# Side-chain choices in a minibinder against a DUF2147 protein

The target is a DUF2147 domain-containing protein from Microvirga: MKSLPLAAFGLSLLMGVAYAQALDPSGTYLSESGETRVRIAKCGQVYCGTIISTQGDARDVNNPDANLRGRSLVGVQMISNIEPSGNGFTGQLYNYKDGKTYTGKMSFAGKSMQLSGCVLGGLICRSQTWAKLN

The starting design is a 92-residue minibinder: QREALEVLRRELAILREEARGDPDLMRFAERLERRFREVEAEAAGQGPRLSPPTKRALQSIVDEILAELAPNFLGAGEVKPSDLPEFQRLLQ

Predicted complex (target, then binder):
């Protein structure tokens, strides 16, 4: 077996890894207010964002399901089904401050994430810039 | 600037459709549609560029939609240009 196919495959893998890292949203992000940290990581074939810290012992008090209102916000999946869409990413964004789920739009630029929560099918949005901590 | 009127008209139609079966949201949608029609009538006399009061009235309608449908989005405060990039571009 000649090493030439393996060397070409290795070069492709290195280029592929570089592209994957440039498109990889994984990381820990700090909310614009500084109150909340969310870890984005692969969950199955998509990405998910899970709250890993809040200010104080914050609870999910605005959740539409009364049985969930007593739970800690830490561990809550705030962003689900994060996947590529157009020039960025989309997902479902649960806002624990009002108990509503929005269309989430995300774009990633080096040390930050632009996070938007959108209504009416995604054309009217509010946005924040979250800092990437690692 | 006339494109901003068309975009907002379309968004208000979506709001009315989503308000089906929700009487409080329907009243909200209908109130905004009435205000929007007044703004449209005012804009009809202004030519291609809208007066500052008309632009403020359009912005106020959008701000109310955000306040009603996304009142506390992640500690959201004052509406920012990044909240409404297409609408703000159309107003310029």
């Amino acid at each position: 077996m000649k090493s030439l196919p393996l060397a070409a495959f290795g070069l492709s893998l290195l280029m592929g890894v570089a592209y994957a890292q440039a498109l990889d949203p994984s990381g820990t992000y700090l909310s614009e207010s500084g109150e909340t940290r969310v870890r984005i990581a692969k969950c199955g074939q998509v990405y998910c964002g899970t709250i890993i810290s809040t200010q104080g012992d914050a609870r999910d008090v605005n959740n539409p399901d009364a049985n969930l209102r007593g739970r800690s916000l830490v561990g809550v999946q705030m962003i689900s089904n994060i996947e590529p869409s157009g020039n960025g990413f989309t997902g479902q964004l649960y806002n624990y401050k009002d108990g509503k789920t929005y269309t989430g739009k995300m774009s990633f630029a080096g040390k930050s994430m632009q996070l938007s929560g959108c209504v009416l099918g995604g054309l009217i949005c509010r946005s924040q810039t979250w800092a990437k901590l690692n | 600037q006339r494109e901003a009127l068309e975009v907002l008209r379309r968004e208000l139609a979506i709001l009315r459709e989503e308000a089906r079966g929700d009487p409080d949201l329907m009243r909200f949608a209908e109130r905004l549609e009435r205000r929007f029609r007044e703004v449209e009538a005012e804009a009809a006399g202004q030519g291609p560029r809208l007066s500052p009061p008309t632009k403020r009235a359009l912005q106020s309608i959008v701000d109310e939609i955000l306040a009603e449908l996304a009142p506390n989005f992640l500690g959201a405060g004052e509406v920012k240009p990044s909240d409404l990039p297409e609408f703000q571009r159309l107003l310029q």

The target site comprises several strands and two loops. Binder helices 1 and 3 meet target Val119, Leu120, Leu123 and Ile124, while a long binder loop runs past target Asn95, Tyr102, Arg126 and Gln128. All structures and binding effects described here are computed rather than measured.

Each step makes one binder mutation in the reference, the best design so far, which is initially the starting design.

## Step 1: Leu84Asp

Leu84, in the long loop, grazes target Cys125. Aspartate here is predicted to weaken binding. The variant has no reliable pose, and so slight an original contact does little to explain the loss.

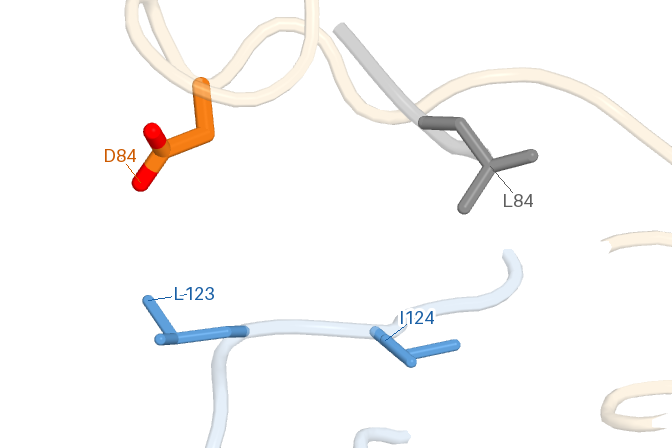
Leu84Asp overlaid on the reference pose near target Leu123 and Ile124, with the old side chain gray, the new one orange and target residues blue. Here and below, any dashes link polar atoms that lie close in one sampled model; the text counts only contacts that most of the models share.

## Step 2: Leu69Ala

Leu69, on helix 3, rests against target Val119 and Leu120 and forms a backbone hydrogen bond with target Tyr102. The mutation is expected to reduce affinity. No dependable complex emerges, but alanine is probably too short to cover these nonpolar partners.

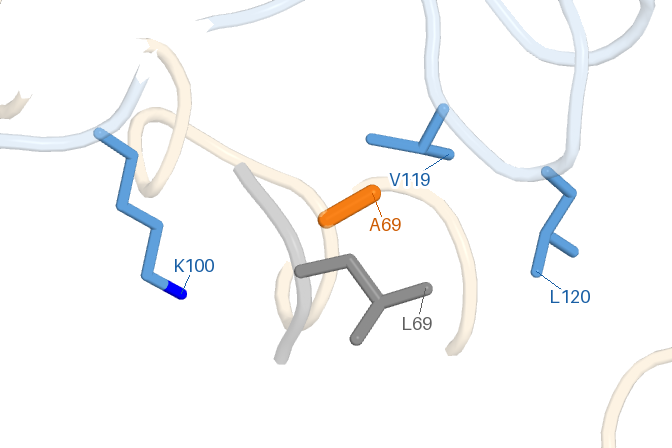
Leu69Ala overlaid on the reference pose, with target Lys100, Val119 and Leu120.

## Step 3: Ala70Gly

Ala70, just past helix 3, touches target Tyr102. Removing its methyl group is predicted to be deleterious. The binder's placement becomes uncertain; glycine may both give up a contact and loosen the loop.

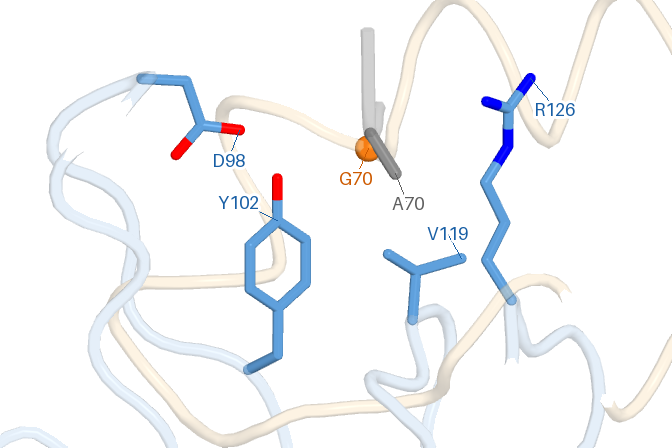
Ala70Gly overlaid on the reference pose, near target Tyr102 and Arg126.

## Step 4: Ile14Leu

Ile14, on helix 1, contacts target Leu120. Leucine is predicted to weaken binding, and the variant cannot be placed with confidence. Since the two residues are isomers, shape presumably matters here.

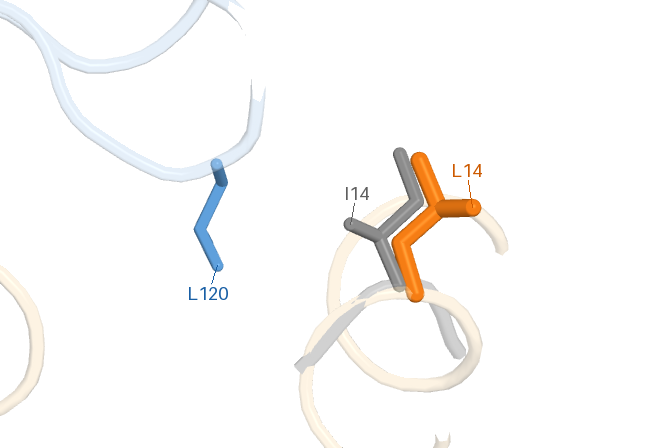
Ile14Leu overlaid on the reference pose beside target Leu120.

## Step 5: Asn72Ile

Loop residue Asn72 lies against target Lys97 and makes a backbone hydrogen bond with target Asn95. Isoleucine is expected to reduce affinity. No trustworthy pose results, though a branched, nonpolar side chain may suit neither the loop's shape nor its polar surroundings.

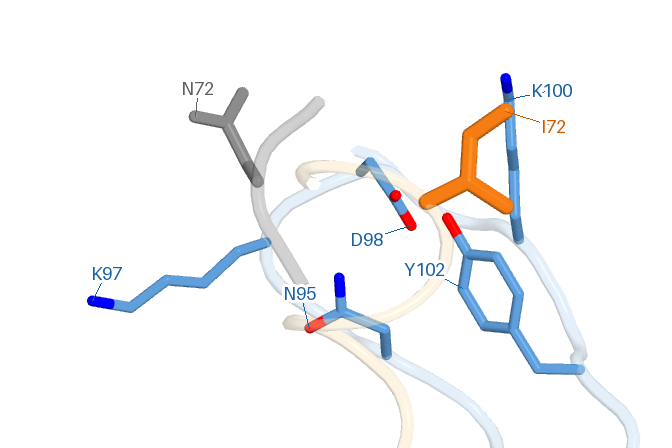
Asn72Ile overlaid on the reference pose, near target Asn95, Lys97 and Asp98.

## Step 6: Pro71Asp

Pro71, also in the loop, only brushes target Lys100 and Arg126. Its replacement is predicted to be deleterious and leaves the binding mode unresolved. Proline's restraint on the backbone may be worth more than a negative charge near these basic residues.

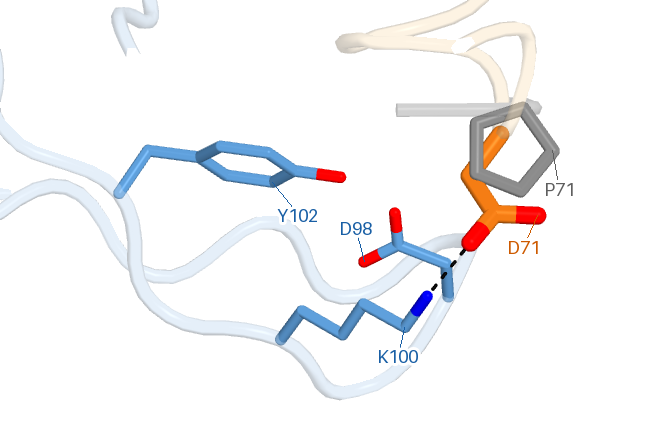
Pro71Asp with target Asp98, Lys100 and Tyr102.

## Step 7: Leu69Val

This mutation shortens the helix 3 side chain facing target Val119 and Leu120 by one carbon. Like alanine, valine is predicted to weaken binding. Neither gives a reliable pose, but together they suggest that the position needs leucine's reach.

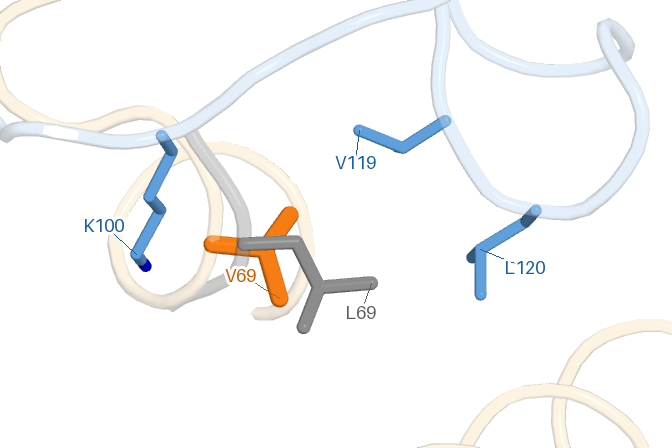
Leu69Val with target Lys100, Val119 and Leu120.

## Step 8: Gly75Tyr

Gly75 makes glancing contact with target Lys97 and Gln128 from the loop. Introducing tyrosine is expected to reduce affinity. The complex is poorly defined; the loop may need a conformation that favors glycine, or lack room for a ring.

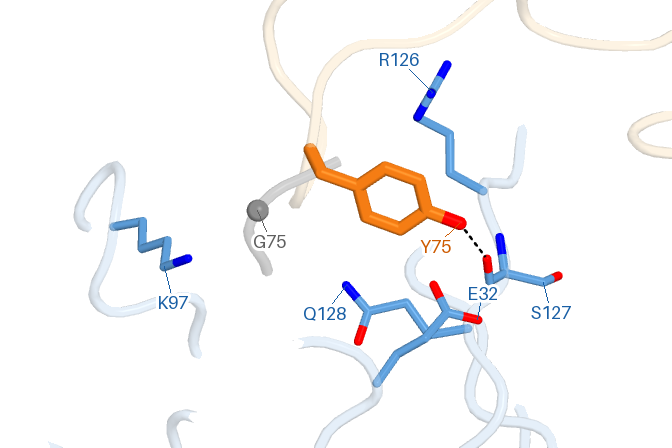
Gly75Tyr near target Lys97, Arg126 and Gln128.

## Step 9: Glu11Ala

The reference is still the starting design, whose Glu11 on helix 1 lies against target Leu123 and Ile124. Alanine is predicted to strengthen binding greatly.

Ala11 keeps both partners and adds target Leu120. Binder Val62 now meets target Ile124, and binder Ile65 meets target Leu120, although some contacts disappear, including the salt bridge from binder Lys80 to target Glu32. The likely explanation is that burying a carboxylate against nonpolar side chains is costly, whereas a methyl group lets both helices settle onto them. This variant becomes the reference.

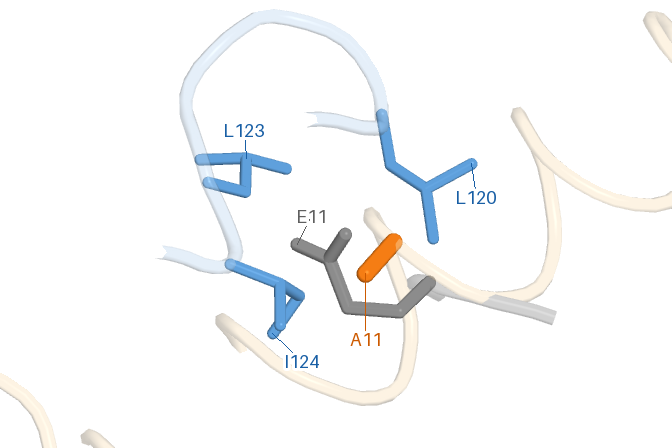
Glu11Ala with target Leu120, Leu123 and Ile124.

## Step 10: Leu66Ser

Leu66, on helix 3, spans target Ile124, Cys125 and Arg126. The mutation is predicted to be strongly deleterious. Serine retains only a faint contact with target Ile124, binder Ala11 loses target Leu120, and binder Asp83 loses its salt bridge to target Arg126. A small polar residue probably leaves a gap that loosens the surrounding interface.

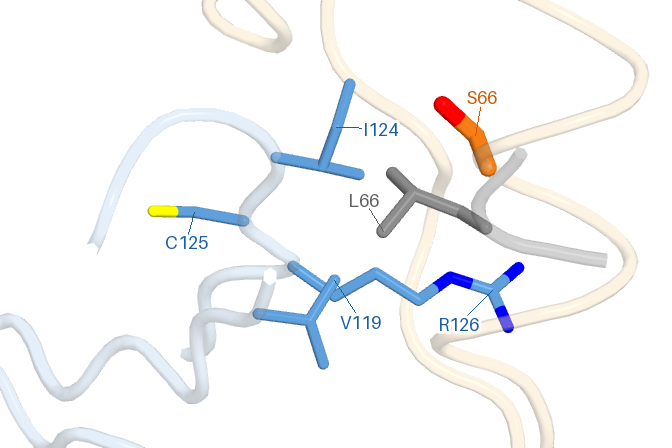
Leu66Ser near target Ile124, Cys125 and Arg126.

## Step 11: Ala70Met

In the reference, loop residue Ala70 touches target Tyr102 and forms a backbone hydrogen bond with target Arg126. Methionine is expected to enhance affinity.

Met70 preserves both interactions and also packs against target Gly117, Cys118 and Arg126. Among other shifts, binder Glu86 gains a salt bridge to target Lys105, while binder Leu69 loses a backbone hydrogen bond to target Lys100. The flexible, nonpolar chain seems to fill space that alanine leaves empty, consistent with the result for glycine. The reference is now Glu11Ala/Ala70Met.

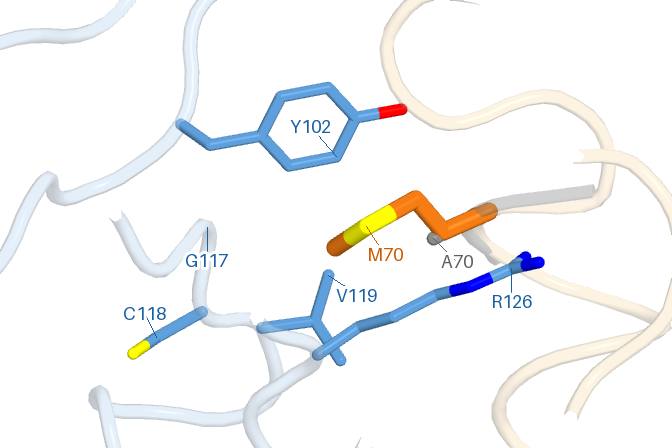
Ala70Met among target Tyr102, Gly117, Cys118 and Arg126.

## Step 12: Glu86Arg

Glu86, on helix 4, pairs with target Lys105. Reversing its charge is predicted to be neutral, so the reference stands. Arg86 finds no lasting partner on the target, suggesting that the salt bridge contributes little, as is common when water competes for the charges.

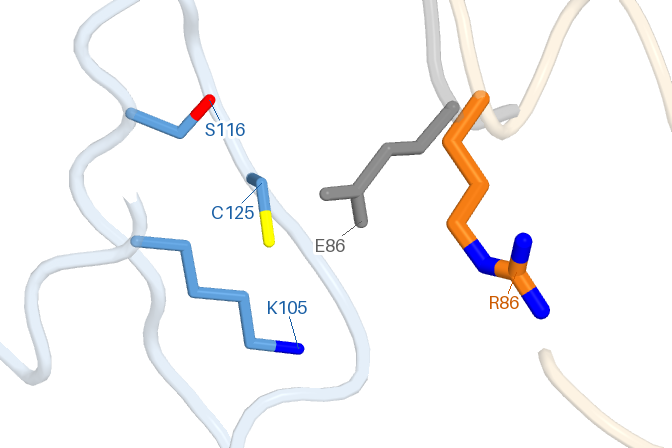
Glu86Arg with target Lys105, Ser116 and Cys125.

## Step 13: Arg10Lys

Arg10, on helix 1, leans on target Leu123. Lysine is expected to leave affinity about unchanged and is not retained. It only skims that leucine, so this contact is probably peripheral.

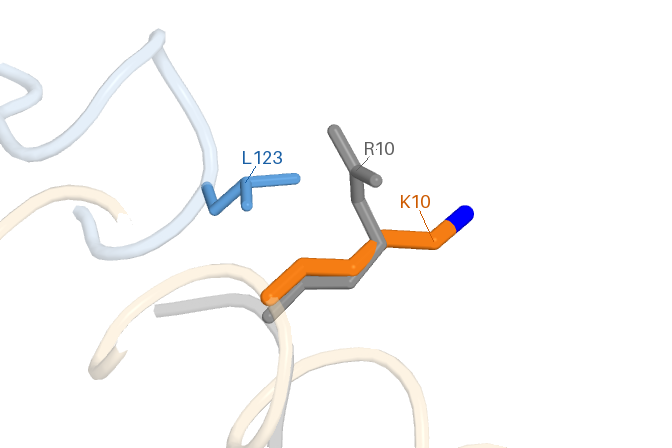
Arg10Lys beside target Leu123.

## Step 14: Leu74Lys

Loop residue Leu74 contacts target Asn95 and Tyr96 and makes backbone hydrogen bonds with target Asn95 and Gln128. The mutation is predicted to be neutral, and the reference is kept.

Lys74 holds the bond to target Gln128 but sits near the like charge of target Lys97. The pose shifts: binder Met70 trades target Cys118 for Val119, and binder Asn72 trades target Lys97 for Asp98. The new contacts may offset those lost.

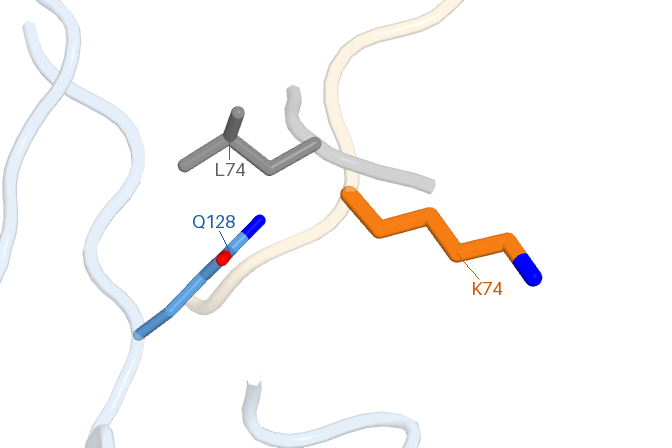
Leu74Lys beside target Gln128, with the reference binder overlaid on the new pose.

## Step 15: Met70Arg

Met70 reaches from the loop to target Tyr102, Gly117, Cys118 and Arg126. Arginine is predicted to weaken binding sharply, and no credible pose remains. Length alone appears insufficient, perhaps because arginine would bury a positive charge beside target Arg126. Methionine stays.

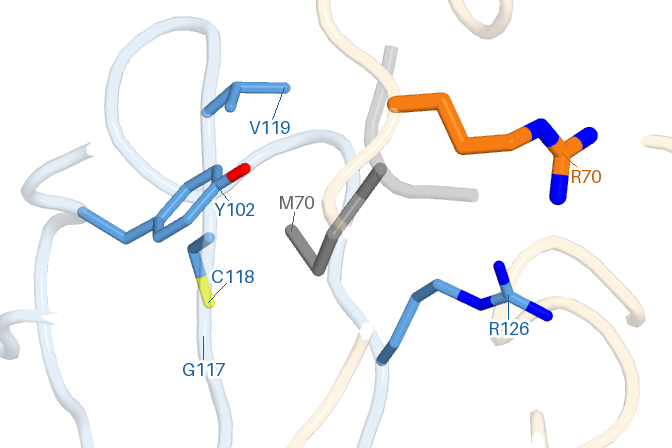
Met70Arg among target Tyr102, Gly117, Cys118 and Arg126.

## Step 16: Asp83Ser

Loop residue Asp83 forms a salt bridge with target Arg126 and a backbone-to-backbone hydrogen bond with target Ser127. Serine is predicted to have little effect on binding and is not adopted. It loses the salt bridge but keeps the backbone bond, which suggests that the charge is dispensable.

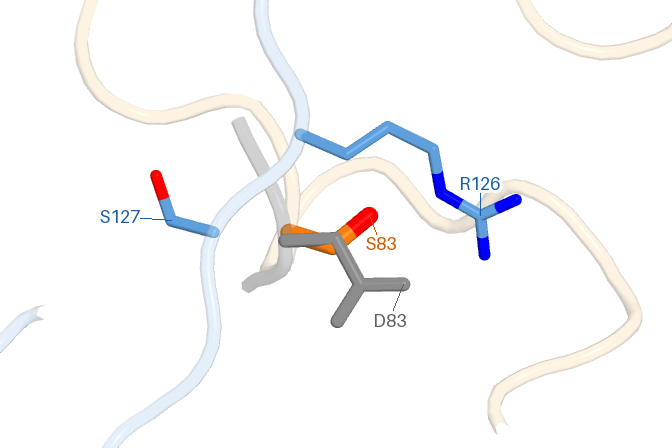
Asp83Ser with target Arg126 and Ser127.

## What the target asks of a binder

The best design, Glu11Ala/Ala70Met, is predicted to bind far more strongly than the starting design: QREALEVLRRALAILREEARGDPDLMRFAERLERRFREVEAEAAGQGPRLSPPTKRALQSIVDEILAELMPNFLGAGEVKPSDLPEFQRLLQ

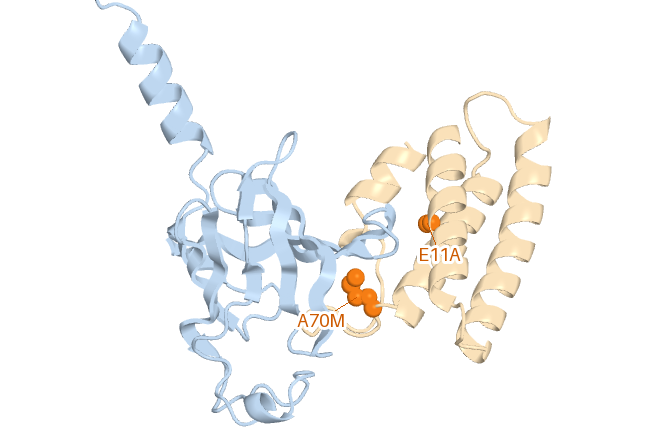
The final complex, with the target pale blue, the binder pale orange and the Glu11Ala/Ala70Met side chains as orange spheres.

The predictions favor close, nonpolar coverage of target Val119, Leu120, Leu123 and Ile124. On the binder, that means a small alanine at position 11, isoleucine at 14 and leucines at 66 and 69. Glutamate at 11 and shorter side chains at 66 or 69 are disfavored. Binder position 70 does best with long, uncharged methionine, and poorly with glycine or arginine.

The binder loop supplies backbone hydrogen bonds to target Asn95, Arg126, Ser127 and Gln128, along with broad packing from its own Phe73, which no step tests. The predictions favor keeping binder Pro71, Asn72, Gly75 and Leu84, possibly to preserve the loop's shape. Binder positions 10, 74, 83 and 86 each tolerate the one substitution tried, so modelled affinity appears to depend more on nonpolar fit and loop geometry than on individual salt bridges.